Designing a minibinder against a DUF1344 domain-containing protein

The target is a DUF1344 domain-containing protein from Hyphomicrobiales, or possibly one domain of it.

Target sequence: MRIPAAAFALFMFALPALAADAEGKVTKVDEDNLTITLENGQTYKLPSEMDISVIQPGMEVVLAYREGDKGVKQITDMVLPE

Starting binder: PSEAEAVVRILRRLARSSGLSPRARRRAARLRLRFERLIEERGESEEILEEIRRALADFARDNGLRFFPFPPQ

Modelled complex:
């Protein structure tokens, strides 16, 4: 018995998306590893081109990321207060 | 994800962010829909990306925000 296309589409639609974006207050900035940690407990890696010094604990940020090598969450875009 | 997809994703989150005023959230929602429509109809040409960057810069300025790393061009 074949699974109907509607069931497959529902499965695809109902999957909890791996968050490709996140929001929250920065709790930790690691200048050595070029990472930040948000209140959600997750750690995200900044692009090497980005000046990590503009990010400080307490800032409220919104970011987009992709899963990088070895499951690292690699930031692609970010919004922060001026 | 492409440059434009990342922007759309961030705008969707901003539209639900408690850190923005209701007006700013509504504007982020409208920008997200506008950008999705532009991309769907006309693709991700440099001309369309430039329009997106300009509108984001205006939104960021009006709301005291800074985007990083916004695609350099």
């Amino acid at each position: 018995m074949r699974i109907p296309a509607a069931a497959f589409a529902l499965f695809m639609f109902a999957l909890p998306a791996l968050a490709a974006d996140a929001e929250g207050k920065v709790t930790k900035v690691d200048e050595d590893n070029l990472t930040i940690t948000l209140e959600n407990g997750q750690t995200y890696k900044l692009p090497s081109e980005m000046d990590i010094s503009v990010i400080q604990p307490g800032m409220e940020v919104v970011l987009a990321y992709r899963e990088g090598d070895k499951g690292v969450k690699q930031i692609t875009d970010m919004v922060l207060p001026e | 994800p492409s440059e434009a997809e990342a922007v759309v994703r961030i705008l969707r989150r901003l539209a639900r962010s408690s850190g923005l005023s209701p007006r700013a959230r509504r504007r982020a929602a409208r920008l997200r829909l506008r950008f999705e429509r532009l991309i769907e109809e006309r693709g991700e040409s440099e001309e369309i990306l430039e329009e997106i960057r300009r509108a984001l810069a205006d939104f960021a300025r009006d709301n005291g925000l800074r985007f990083f790393p916004f695609p350099p061009q």

All the structures and binding outcomes described here are computed by a model, and none has been measured.

1. What happens when the binder takes L65->D, F68->P and P69->I together? In its strand, L65 rests on target V79, while F68 touches target M50, V54 and L80 and hydrogen-bonds to M78, backbone to backbone. Loop residue P69 has no steady partner. The variant ranks worse than the start, which remains the incumbent. The model cannot place it confidently, perhaps because proline lacks the amide hydrogen used in strand pairing and aspartate puts charge on a nonpolar contact.

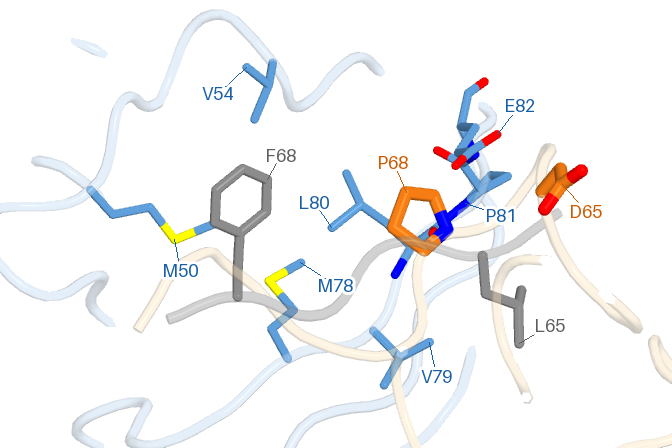
F68->P and L65->D are laid onto the incumbent's pose near target M50, M78 and V79, with old side chains gray, new ones orange and target residues blue. Throughout, dashed lines are the polar contacts of just the one model drawn; the description keeps to bonds found in a majority of the models.

2. How does the binder's strand respond to L65->I, F67->M and F68->Y? L65 and F67 both lie against target V79, and F68 against target M50, V54 and L80. Predicted affinity falls. No reliable pose emerges. These mutations are fairly conservative, so exact shape may matter here, though none can be blamed individually.

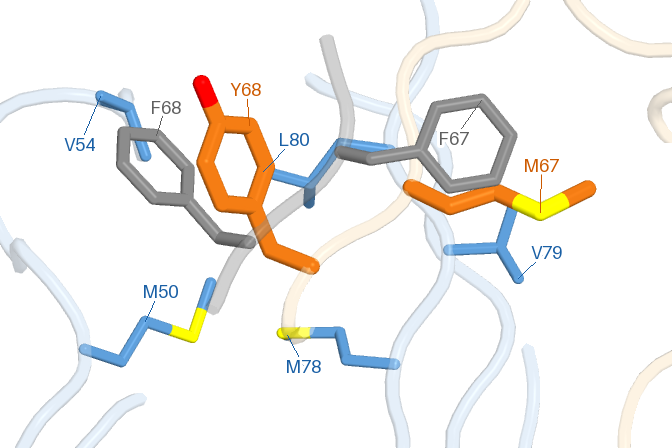
F68->Y and F67->M are shown with target M50, V54, V79 and L80.

3. What does L65->R do alone, replacing the strand leucine that meets target V79? By the model, the variant is less likely to bind. Its placement is uncertain, but a long, charged side chain is probably a poor partner for valine, a reading that also fits the earlier aspartate.

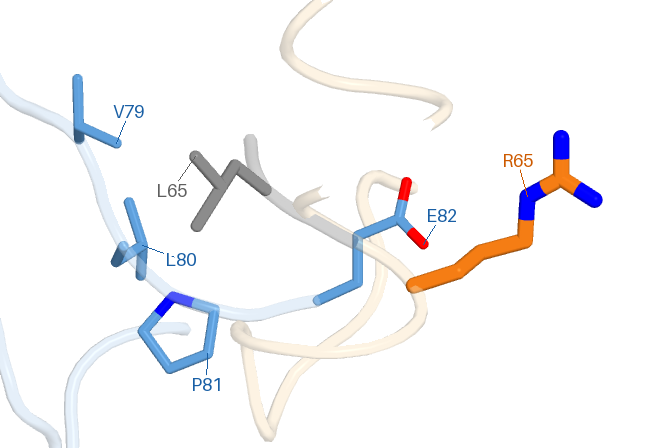
L65->R is overlaid on the incumbent's pose beside target V79, L80, P81 and E82.

4. Does G64->L help or hurt, in the binder loop whose backbone hydrogen-bonds to that of target E82? It is expected to hurt. The model settles on no clear arrangement. Glycine can adopt backbone angles that are costly for leucine, and the approach to the strand may need that freedom.

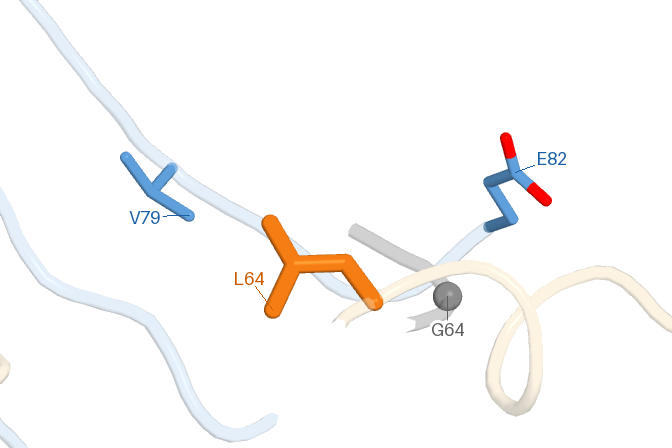
G64->L is placed on the incumbent's pose near target V79 and E82.

5. What follows from I10->K, R13->D and F68->H? In the binder's first helix, I10 sits among target V62, L63, A64, D77 and V79, while R13 forms a salt bridge with target D21 and touches E23 and V62. F68 holds the strand's contact around target M50. This combination ranks worse, and its pose is unresolved. Burying lysine, facing acids with aspartate and making the ring more polar could each contribute.

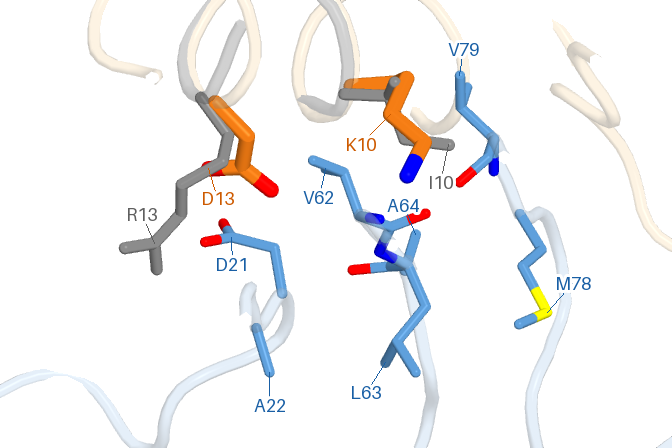
I10->K and R13->D are superimposed on the incumbent's pose with target D21, V62, A64 and V79.

6. Where do R9->Y, R66->E and P69->V leave the binder? R9 leans on target A20 and D21, R66 pairs its backbone with target L80, and P69 makes no lasting contact. Predicted affinity drops. There is no dependable structure to inspect, but losing both arginines and adding a glutamate may suit this acidic surface poorly.

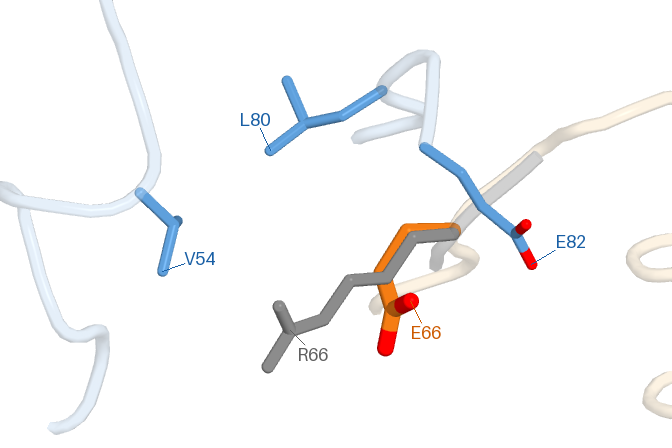
R66->E appears with target V54, L80 and E82.

7. How much does F70->I matter, at a binder loop position that only grazes target D77? The variant ranks far better and becomes the incumbent. I70 has no steady target contact. Elsewhere, binder A6 gains target A19 and A20, and binder V7 gains target D77, while binder R9 leaves target A20 and binder G64 loses its bond to target E82. Removing the ring may let the first helix settle differently, but the contacts do not clearly explain so large a gain.

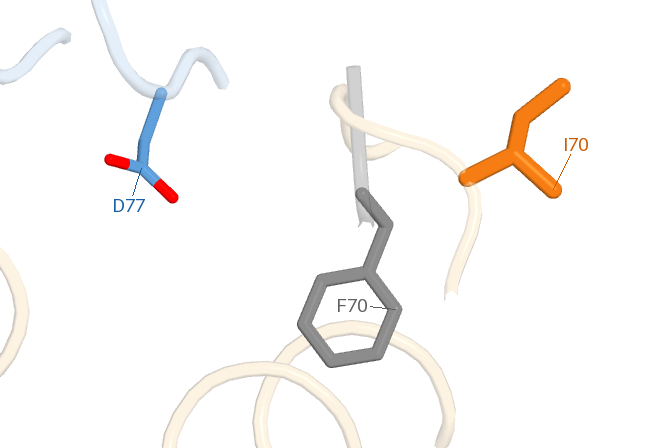
F70->I is shown beside target D77.

8. With I70 carried forward, what does the same exchange do as F68->I? In the incumbent, this ring touches target M50 and L80, and its backbone pairs with target M78. Predicted affinity falls sharply, leaving no trustworthy pose. Isoleucine is hydrophobic and suits strands, so the likely loss is the reach and flat surface of the ring.

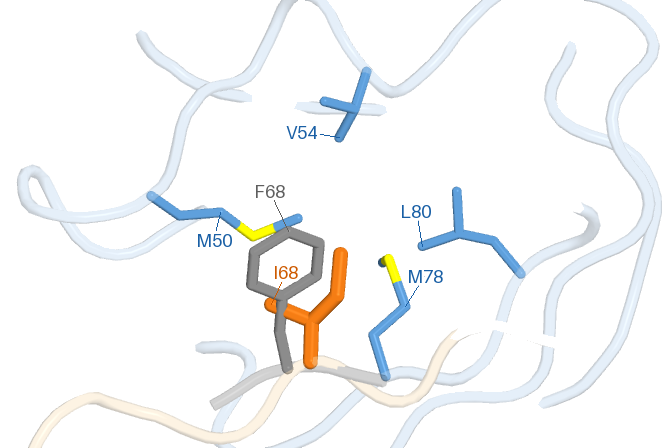
F68->I is drawn among target M50, V54, M78 and L80.

9. What comes of A6->Q, R9->D and R53->D? Binder A6 lies against target A19 and A20, R9 forms a salt bridge with target D21, and R53, in the binder's third helix, forms one with target D77. The model finds this variant much less likely to bind and cannot position it reliably. Both aspartates would turn attraction into repulsion, and glutamine may crowd the alanine's site.

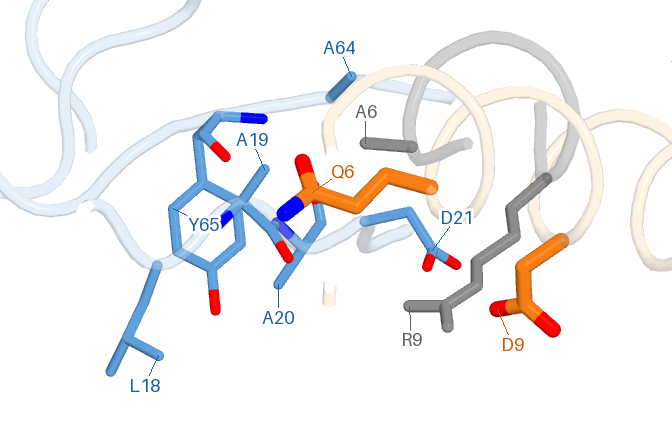
A6->Q and R9->D are laid onto the incumbent's pose by target A19, A20 and D21.

10. How does the binder fare with R13->E, R53->Y and F67->I? R13 pairs with the charges of target D21 and E23, R53 pairs with target D77, and F67 touches target D77 and V79. It ranks far worse. No convincing complex is predicted. The lost salt bridges and a glutamate facing acids are plausible causes, though the mutations are not tested separately.

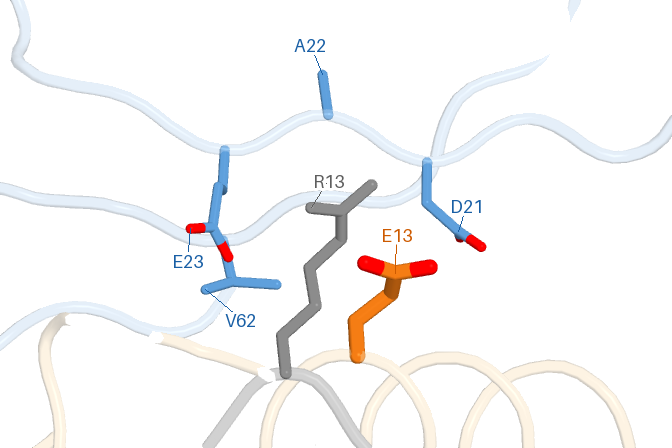
R13->E is shown with target D21, A22, E23 and V62.

11. What is the effect of P1->M, where the binder's first residue just brushes target A17 and A19? The mutation is expected to hurt greatly. M1 now touches target A20 and Y65. Binder R9, L14 and S17 gain contacts with target A20, V62 and E23 respectively, but binder A6 and V7 lose those that arrived with I70. In this setting, methionine may draw the helix into a less favorable position.

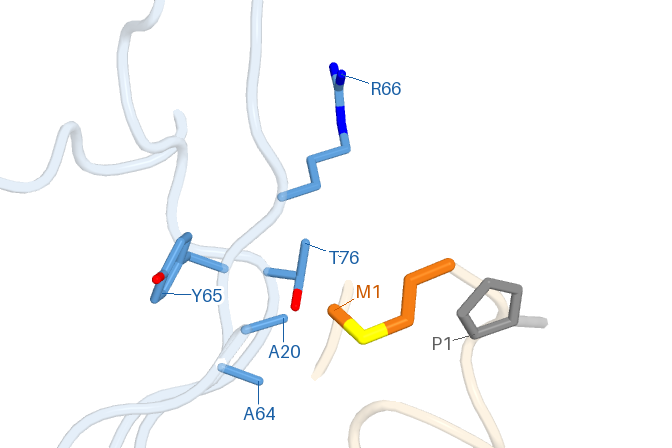
P1->M is shown near target A20, Y65 and R66, with the old binder laid onto the new pose.

12. What if A6->V and F68->I accompany the reversal I70->F? Binder A6 meets target A19 and A20, F68 meets target M50 and L80, and I70 has no regular partner. Predicted affinity falls steeply, and the pose is uncertain. F68->I alone already does comparable harm in the model, and the reversal undoes an earlier gain, so little can be learned about the valine.

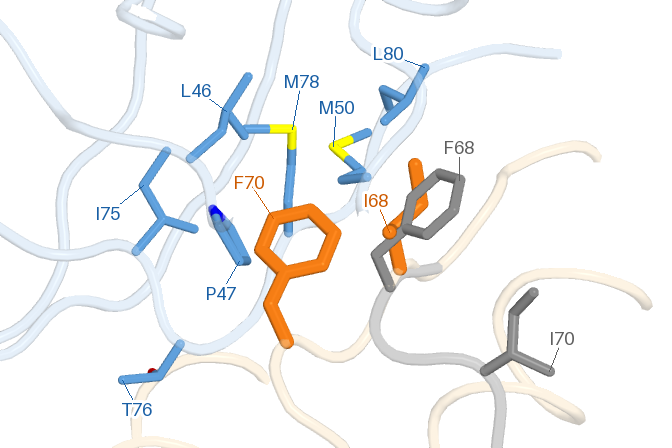
F68->I and I70->F appear with target P47, M50, T76, M78 and L80.

13. How do P1->M, R9->H and S45->G act together? Binder P1 skims target A17 and A19, R9 has its salt bridge to target D21, and loop residue S45 has no stable target contact. Predicted affinity rises, and all three mutations pass into the new incumbent. M1 lies against target A19 and A20 and makes a backbone hydrogen bond with A19. H9 hydrogen-bonds to target D21, while G45 stays off the interface. Since methionine alone ranks far worse, its companions seem to change how it fits, perhaps through the shorter histidine nearby.

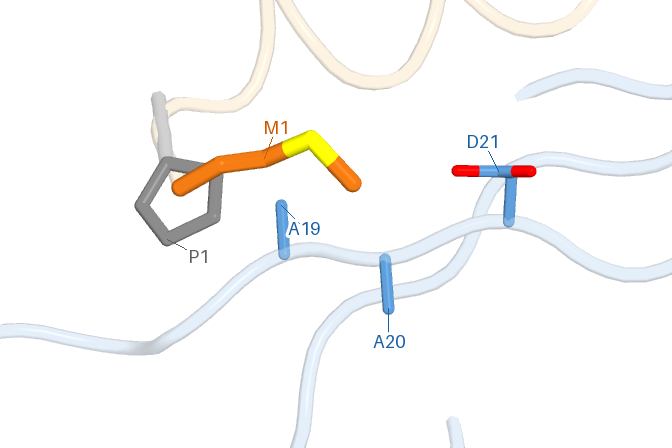
P1->M is drawn with target A19, A20 and D21.

14. What do A6->S, L14->F and F68->L bring to this incumbent? Binder A6 touches target A19 and A20, L14 touches target V79, and F68 now sits against target P47, E49 and M50. The variant is far less likely to bind, by the model, and has no well-defined pose. Loss of the ring at 68 is a suspect, as with isoleucine, although a polar serine or added bulk at 14 could also interfere.

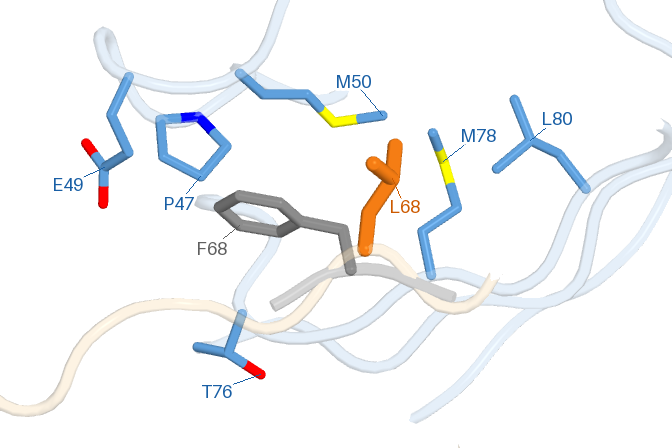
F68->L is overlaid on the incumbent's pose near target P47, E49, M50 and M78.

15. Which way do M1->A, H9->R and F68->P move the prediction? Binder M1 and F68 make backbone hydrogen bonds with target A19 and M78 respectively, and H9 bonds to target D21. The result ranks far worse. The model offers no secure placement. Proline probably disrupts strand pairing as well as removing the ring, and the other mutations may unsettle the binder's N-terminal end.

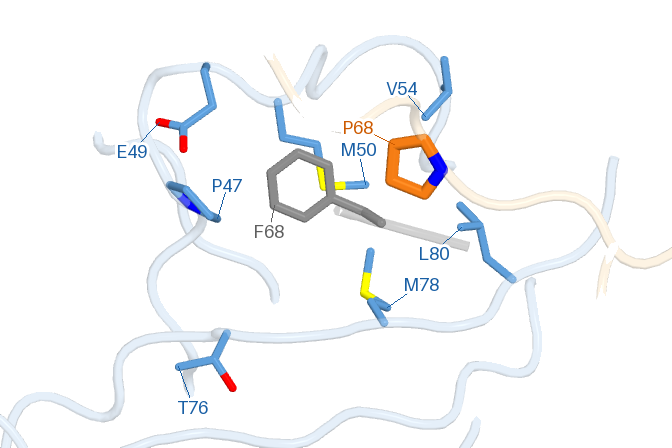
F68->P is set on the incumbent's pose among target P47, E49, M50 and M78.

16. What results from E3->I, R12->L and F67->V? Binder E3 sits close to the like charge of target D77, R12 has no consistent target contact, and F67 rests on target D77 and V79. The variant ranks better and becomes the incumbent. I3 touches target T76, L12 has no steady partner, and V67 only grazes target M78 and V79. Binder L56 now meets target V79, while binder L14 leaves it. Trading repulsion for a nonpolar contact at position 3 is a plausible reason, but no variant isolates it.

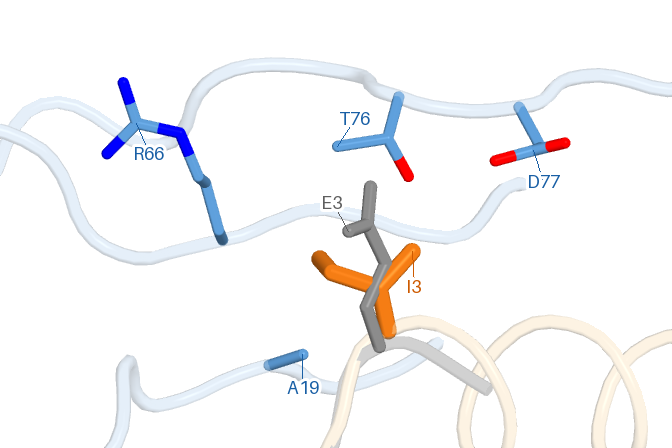
E3->I is shown with target A19, R66, T76 and D77.

The best design overall is this last incumbent, which ranks far better than the start and carries P1->M, E3->I, R9->H, R12->L, S45->G, F67->V and F70->I.

Final binder: MSIAEAVVHILLRLARSSGLSPRARRRAARLRLRFERLIEERGEGEEILEEIRRALADFARDNGLRVFPIPPQ

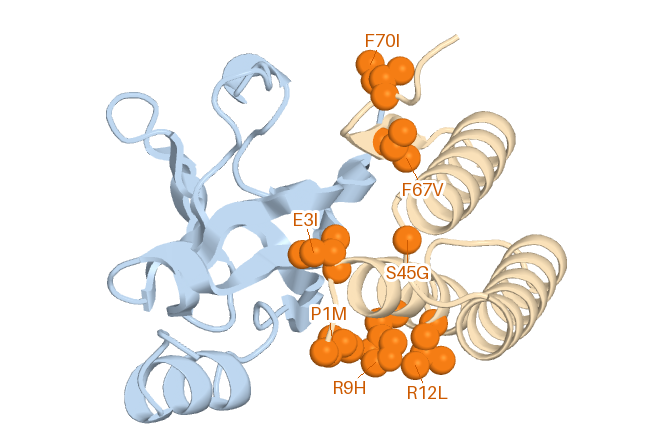
The whole final complex shows the target in pale blue and the binder in pale orange, with side chains that differ from the start as orange spheres.

The predictions favor a binder that pairs a strand with the target and lays a helix alongside. The backbones of binder G64, R66 and F68 bond to target E82, L80 and M78 respectively. Single mutations support keeping glycine at 64, nonpolar leucine at 65 against target V79, and phenylalanine at 68 near target M50; every variant that replaces this ring ranks worse. Other rings are dispensable: valine is tolerated at 67 in the final combination, and isoleucine is strongly preferred to phenylalanine at 70.

On the binder's helices, the evidence comes from combined mutations and is less certain. The favored pattern is a small A6 against target A19 and A20, a hydrophobic I10 over target V62 to A64, and an uncharged I3 by target T76. Binder H9, R13 and R53 answer the target's acidic D21, E23 and D77 with hydrogen bonding or positive charge. Methionine at 1 is favored only in the company of H9 and G45. The predictions argue against acidic side chains facing those target acids, charges at binder positions 10 and 65, and proline in the pairing strand.